# A nanobody against ribosomal protein uS8

The target was small ribosomal subunit protein uS8 from the Parcubacteria group.

Target sequence: MTDPIRDMFTRIRNAQAVSKKTVTLPFSKFKWQILKVLKDEHYVEEFIRRGRKNKKFIEVVLGYDEESRPRISSIEPMSKQSRRMYWGVADMRPARSGMGIYVVSTSKGVMSSYVAKKMNVGGEVICEIW

Starting nanobody, numbered sequentially along the chain: QVQLVESGGGLVQAGGSLRLSCAASGAGYIFLIMTWFRQAPGKEREFVAAVYLNPDVTTYLPSVKGRFTISRDNAKNTVYLQMSSLKPEDTAVYYCGGRAINIRKPGSVRNYWGQGTQVTVSS

A model of the two together, with the target as the first chain:
């Protein structure tokens, strides 16, 4: 079974590895919600819905620093189709490096781990980003 | 362009207090996360505390929660670590780190590290 969210992370990583300005993904509402977190946290520059009425996609504008290095050093799935990973509020923490985030899907929306902590909600841990 | 400079370390007796500061030099940067780490001799670097752009959002290493308080002054680009009830096991080099964006180049976001400040807690 293909995991669309893991596919999105792979496409982003591959595009960054060859310094592409954009990467195109099949549209889904869940991908859109994740990308909003990535943009708000400055891991991607922008994301735009494109396509026609019966085939829609997302164009993601990738982020690079002033020395042309990718803004995303690591993006790793946490929850898998075969084993979901859930955290309560007490588990919310910075990514392993101390300066990254987790993306969490909660009853109040998809958000960063620190926003989830502030909103006092738990959820499914989608990925670690740093 | 950005430098993080720690200060406030030193020698203190067990039960004592210290206040660490970490000032970010360099105009035009916003720190999305500011973090304290520590590393004792022979041990791996350990997360201590983090504060986000919203100063009400903080996270602590469980062993320091209730004894240490992280805070930040966004106008000065400075993060503080108030340490109290210090124990000999708190002895370490304390490092400041942060993830910052250059507001003049919004695509430019990076992690920065300070050089560290020694904290020694004698029994």
């Amino acid at each position: 079974m293909t995991d669309p969210i893991r596919d999105m992370f792979t496409r982003i990583r591959n595009a960054q590895a060859v310094s592409k300005k954009t990467v195109t993904l099949p549209f889904s509402k869940f991908k859109w919600q994740i990308l909003k977190v990535l943009k708000d946290e400055h891991y991607v520059e922008e994301f735009i819905r494109r396509g026609r009425k019966n085939k829609k996609f997302i164009e993601v504008v990738l982020g690079y620093d002033e020395e042309s290095r990718p803004r995303i050093s690591s993006i790793e799935p946490m929850s898998k189709q075969s084993r979901r990973m859930y955290w309560g509020v007490a588990d919310m923490r910075p990514a392993r490096s101390g300066m990254g985030i987790y993306v969490v899907s909660t009853s109040k929306g998809v958000m960063s781990s620190y926003v989830a902590k502030k909103m006092n909600v738990g959820g499914e841990v989608i990925c670690e980003i740093w | 362009q950005v430098q993080l400079v720690e200060s406030g370390g030193g020698l203190v007796q067990a039960g004592g207090s210290l206040r660490l500061s970490c000032a970010a030099s360099g105009a035009g940067y916003i720190f999305l996360i500011m973090t304290w780490f520590r590393q004792a001799p022979g041990k791996e670097r350990e997360f201590v505390a983090a504060v986000y752009l919203n100063p009400d959002v903080t996270t602590y290493l469980p062993s320091v929660k209730g004894r240490f308080t992280i805070s930040r002054d966004n106008a000065k680009n400075t993060v503080y670590l108030q340490m109290s009830s210090l124990k000999p096991e708190d002895t370490a080099v304390y490092y400041c780190g942060g993830r910052a964006i250059n507001i003049r180049k919004p695509g430019s976001v990076r992690n920065y590290w300070g050089q560290g400040t020694q904290v020694t807690v004698s029994s």

All structures and binding effects described here were predicted by computation, and none was measured.

## The CDR loops and their target partners

Trial 1 made the binder swaps Y52→H/V57→P/V109→T. In CDR2, Y52 had rested on target Y114, and V57 on target Y114 and K118. In CDR3, V109 had touched target H42. Following these swaps, the complex was predicted to be less stable, so the starting design remained the incumbent. No reliable binding arrangement emerged, and no single swap could be blamed.

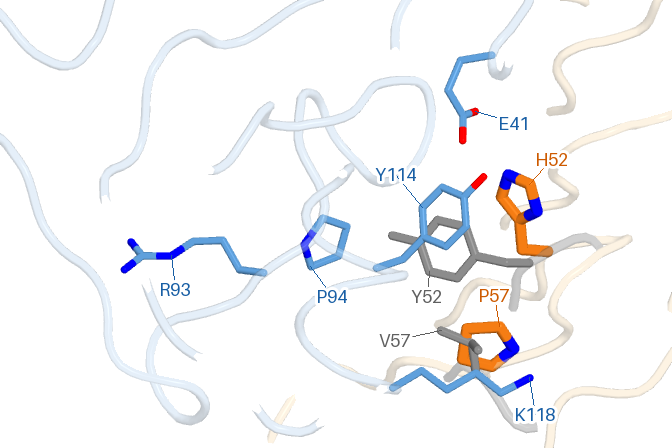
Binder swaps V57→P/Y52→H, with old side chains in gray, new ones in orange, and target E41, P94, Y114 and K118 in blue. Each close-up shows one of several predicted models, with close polar atoms joined by dashes; the text follows the consensus of the predictions, so the two can differ.

Trial 2, R110→Y, replaced a CDR3 arginine that formed salt bridges with target D65 and E67 but lay near positively charged target R69. Predicted binding was about level with the incumbent, which stayed. The tyrosine lay against target D65 and E66 and hydrogen-bonded to E66, while binder S108 lost its own bond to that residue. Gains and losses probably offset each other.

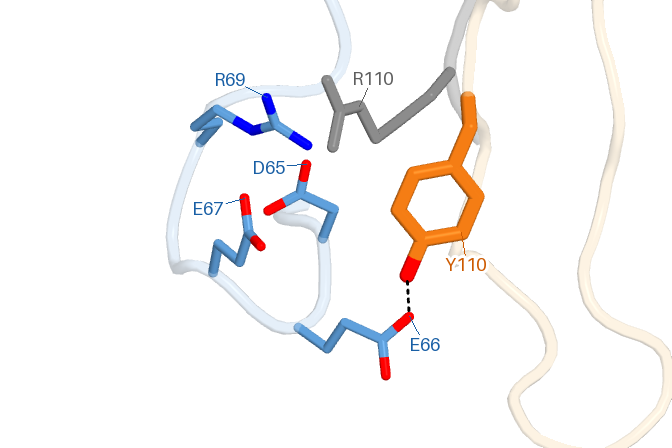
Binder swap R110→Y beside target D65, E66, E67 and R69.

Trial 3, V109→Y, changed the CDR3 valine that sat on target H42. Binding was expected to fall sharply, and the swap was dropped. The tyrosine could not be placed with confidence, but a site that accommodated valine may have lacked room for an aromatic ring.

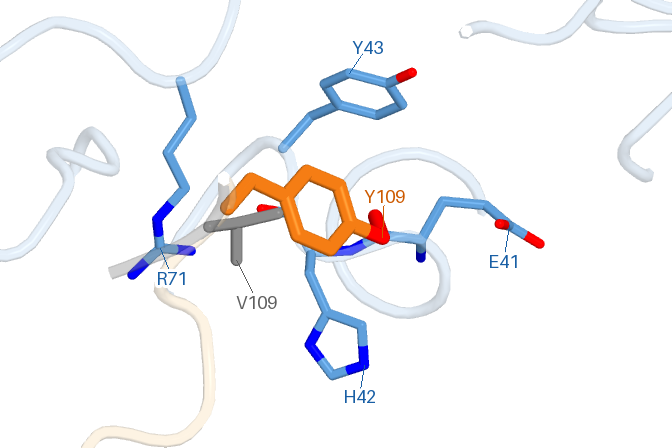
Binder swap V109→Y beside target E41, H42, Y43 and R71.

Trial 4, T35→S, altered a CDR1 threonine that touched target G98 and hydrogen-bonded to its backbone. The modelled complex was about equally stable, and threonine was retained. Serine preserved both interactions, while binder F37 and F47 gained contacts with target M99 and G98, respectively. Serine shares threonine's hydroxyl group, so the missing methyl apparently mattered little.

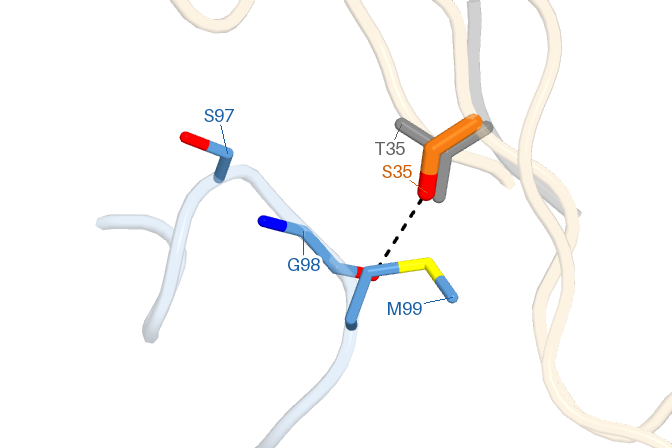
Binder swap T35→S beside target S97, G98 and M99.

## Around target H42, Y43 and M99

Trial 5, R99→Q, replaced a CDR3 arginine that hydrogen-bonded to the backbone of target E41 and lay against target Y43 and M99. The prediction was a large regression from the incumbent, so arginine stayed. No dependable complex was obtained. Glutamine is shorter and neutral, and perhaps could not reach the backbone while covering the same side chains.

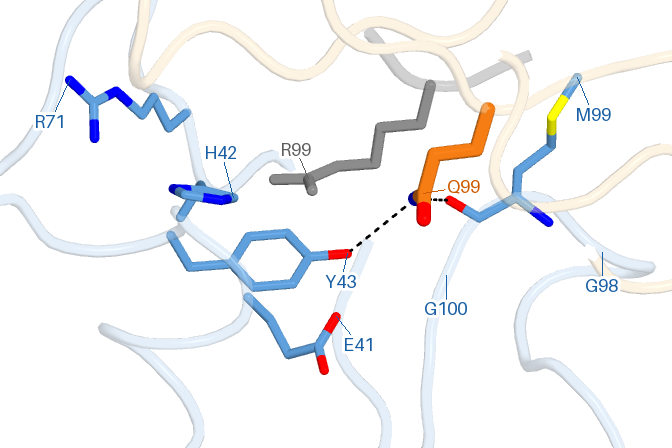
Binder swap R99→Q beside target E41, H42, Y43 and M99.

Trial 6 combined Y29→V/A50→I/R110→S. In the binder, Y29 of CDR1 had no consistent partner, A50 of CDR2 touched target P94, and R110 paired with target D65 and E67. Binding was expected to fall, and the set was discarded. The new contacts were uncertain. Crowding at position 50 and lost salt bridges were both possible causes, but neither was isolated.

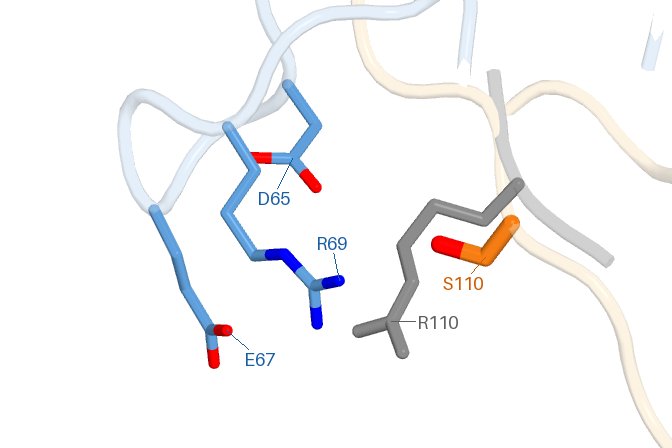
Binder swap R110→S beside target D65, E67 and R69.

Trial 7 combined Y52→R/R99→P/R110→K. Binder Y52 had touched target Y114, binder R99 had engaged target E41, Y43 and M99, and binder R110 had bridged to target D65 and E67. The computed complex was less stable, and the incumbent stood. Its geometry was unresolved. Losing R99 was a reasonable suspect given trial 5, especially as proline cannot donate a hydrogen bond.

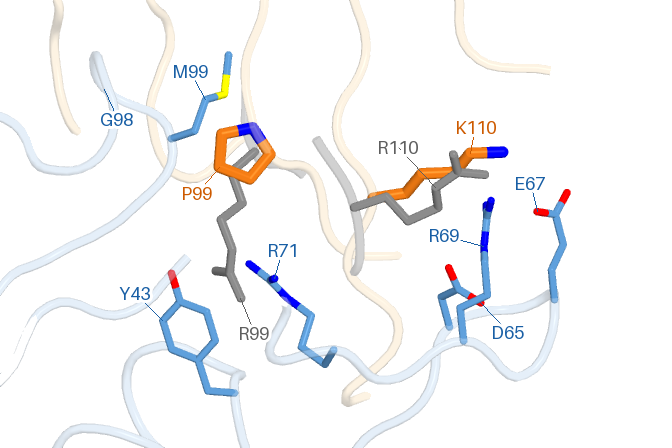
Binder swaps R110→K/R99→P beside target Y43, D65, E67 and M99.

Trial 8 introduced I33→W/V109→W/Y112→W. Binder I33 in CDR1 had rested on target M99, while in CDR3, V109 met target H42 and Y112 only grazed target M99. Predicted binding regressed from the incumbent, and none of the swaps was kept. No trustworthy placement was found. The tryptophans may have been too bulky, consistent with the earlier tyrosine at position 109.

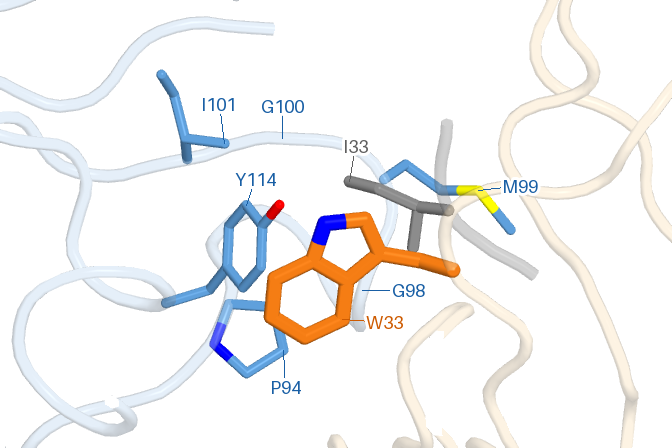
Binder swap I33→W beside target P94, G98, M99 and Y114.

## The CDR3 loop and the edge of CDR2

Trial 9, R104→E, reversed the charge of a CDR3 residue with no lasting target contact. Binding was expected to rise, and this design became the incumbent. The glutamate had no steady partner either, but binder F37 gained contact with target M99, and binder R99 added a hydrogen bond to the backbone of target H42. The benefit was presumably indirect, through loop shape or overall charge.

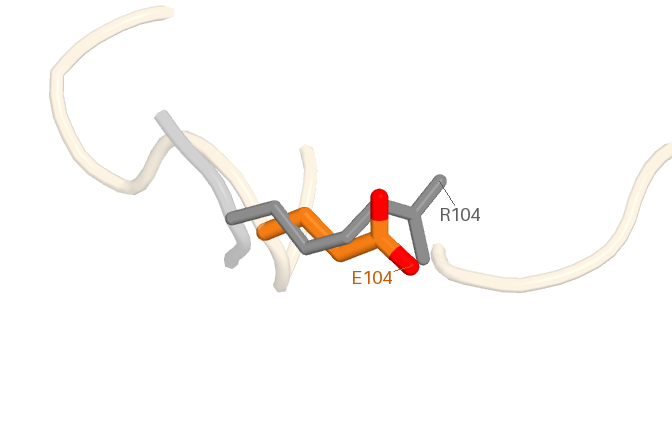
Binder swap R104→E, with no target residue near enough to be drawn.

Trial 10, T59→I, changed a CDR2 threonine that touched target P94. The complex was predicted to be about as stable as before, and the swap was not adopted. Isoleucine reached target R93 and K117 as well as P94, so broader contact did not by itself bring a predicted gain.

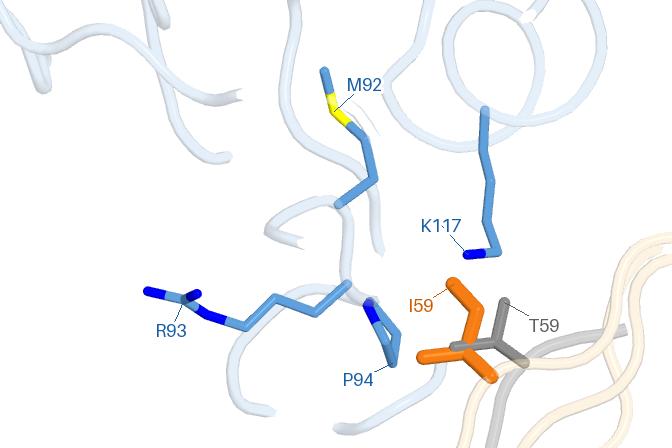
Binder swap T59→I beside target M92, R93, P94 and K117.

Trial 11 combined T35→I/I101→V/S108→K. Binder T35 had bonded to the backbone of target G98, while in CDR3, I101 touched target H42 and S108 brushed target D65 and E66. The computed result was a large regression, and the incumbent stayed. No contacts could be assigned reliably. Removing the hydroxyl that serine had preserved at position 35 was a plausible cause, although the other swaps may have contributed.

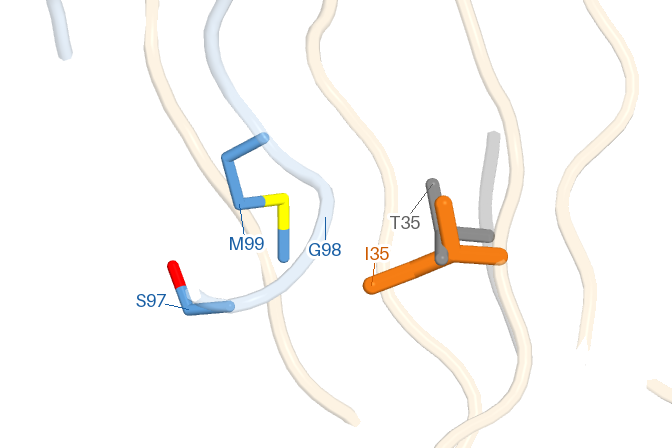
Binder swap T35→I beside target S97, G98 and M99.

Trial 12, S108→D, changed only the binder serine that skimmed target D65 and E66. Binding was expected to hold roughly steady, and serine was retained. The aspartate sat near the like charge of target E66. Water may have screened the repulsion at such a loose contact.

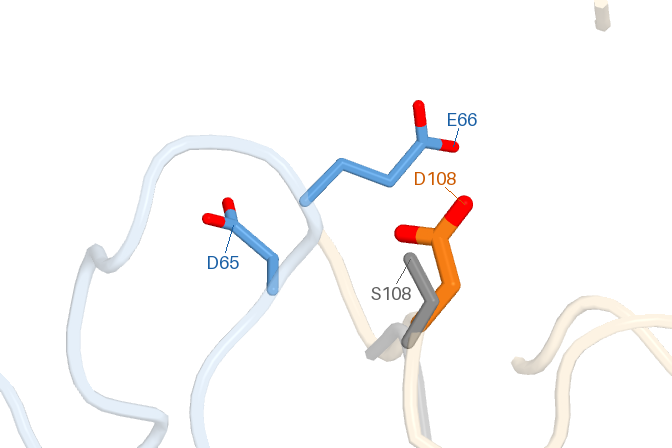
Binder swap S108→D beside target D65 and E66.

## CDR2 and the helix at target Y114

Trial 13 applied Y52→R alone, replacing the binder tyrosine that lay on target Y114. The modelled complex was more stable, and the swap joined R104→E in the incumbent. Arginine still touched target Y114 and formed a salt bridge with target E41. Elsewhere, binder T35 moved its hydrogen bond from the backbone of target G98 to that of S97, and binder T59 left target P94. The gain could have come from removing the bulky ring, from the new charge pair or from this resettling. The same swap had been part of the losing set in trial 7, which showed how a combination can hide a useful change.

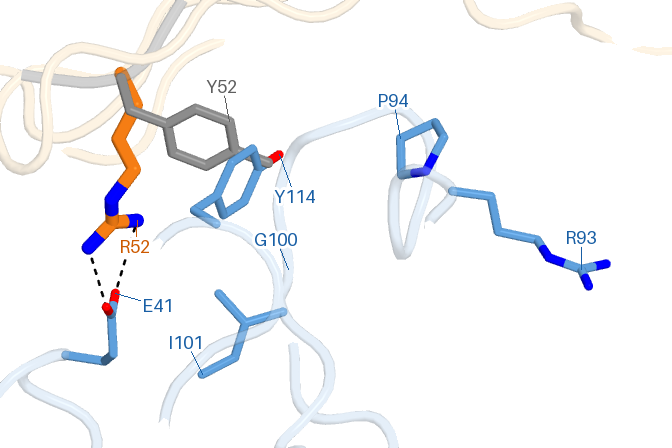
Binder swap Y52→R beside target E41, P94 and Y114.

Trial 14, R52→K, exchanged the binder arginine that engaged target E41 and Y114. The prediction was an improvement on the incumbent, and lysine was carried forward. It kept both the salt bridge and the contact with the tyrosine, while binder I33 regained contact with target M99. The slimmer end of lysine may have fitted more easily than arginine's broad guanidinium group.

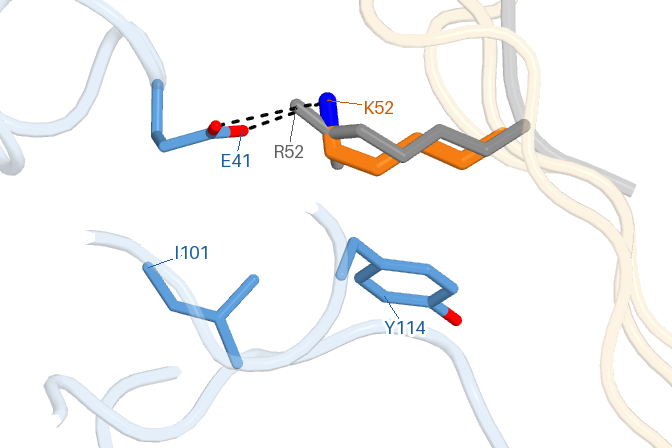
Binder swap R52→K beside target E41, I101 and Y114.

Trial 15, K52→P, replaced that lysine, which paired with target E41 and leaned on target Y114. The computed complex was about equally stable, so lysine stayed. Proline touched target Y114 but made no salt bridge. Binder I33 gained contact with that tyrosine as binder V57 lost it, and binder T35 bonded to target G98 again. The salt bridge therefore seemed dispensable, and modest bulk better explained the series at position 52.

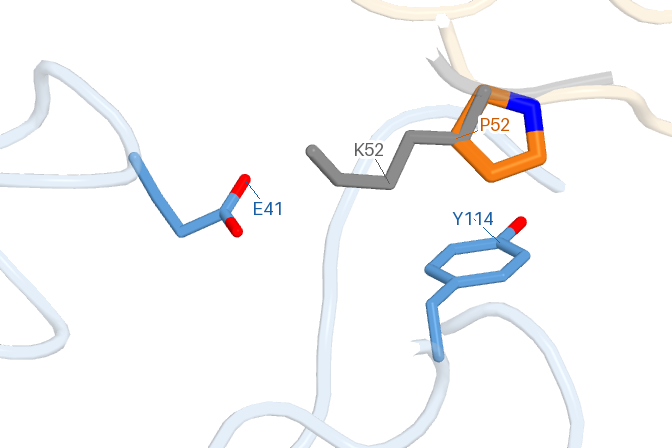
Binder swap K52→P beside target E41 and Y114.

Trial 16 combined I33→V/L53→E/T59→I. Binder I33 had touched target M99, L53 in CDR2 had no regular partner, and binder T59 by then rested on target K117. The complex was predicted to be more stable, and all three swaps were kept. Valine met target Y114, isoleucine spanned target P94, Y114 and K117, and glutamate made no steady contact. Binder K65 also came near the like charge of target K117. Closer packing around target Y114 may have helped, but no swap could take sole credit, and T59→I alone had been neutral in an earlier incumbent.

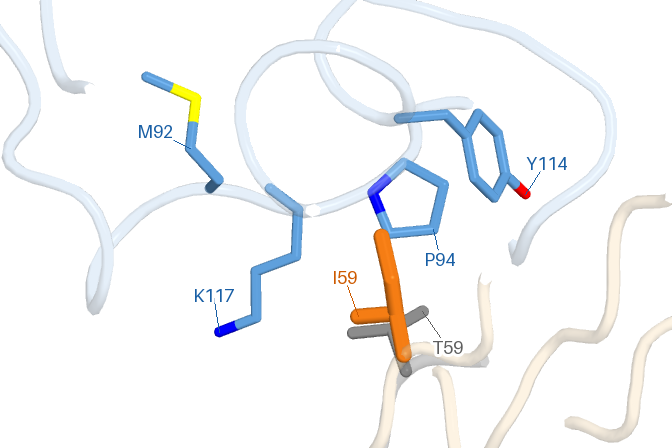
Binder swap T59→I beside target M92, P94, Y114 and K117.

## The interface as a whole

The best design carried I33→V/Y52→K/L53→E/T59→I/R104→E. It was predicted to bind far better than the start, and its interface was modelled with confidence.

Final sequence: QVQLVESGGGLVQAGGSLRLSCAASGAGYIFLVMTWFRQAPGKEREFVAAVKENPDVTIYLPSVKGRFTISRDNAKNTVYLQMSSLKPEDTAVYYCGGRAINIEKPGSVRNYWGQGTQVTVSS

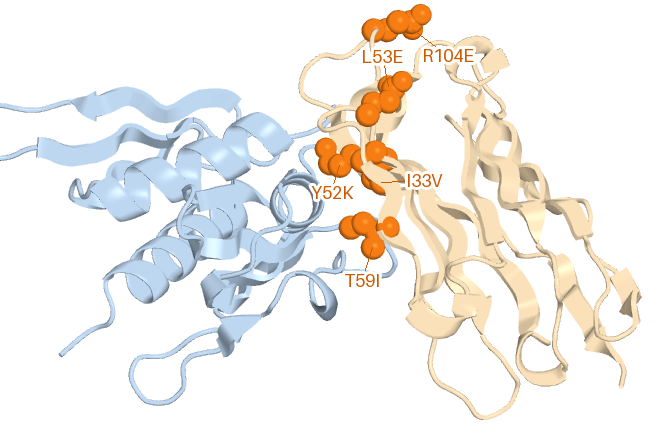
The final complex, with the target in pale blue, the binder in pale orange and the side chains changed from the start as orange spheres.

The predictions favored covering target P94, Y114 and K117 with compact nonpolar side chains, supplied by binder V33, A50, P55, V57 and I59. At binder position 52 they preferred lysine to arginine and arginine to tyrosine, with proline about as good as lysine. Along the target loop from S97 to M99, the favored designs kept a small hydroxyl side chain at binder position 35 and the framework aromatics F37, F47 and W113, which were never varied.

In CDR3, the predictions favored arginine at position 99, bonded to the backbone of target E41 and H42, and a small valine at 109 against target H42. Glutamate was preferred to arginine at binder position 104 despite making no steady contact, while 108 tolerated aspartate and 110 tolerated tyrosine. The clearest changes to avoid were replacing binder R99 and placing a large aromatic at 109, with weaker evidence against removing the hydroxyl at 35.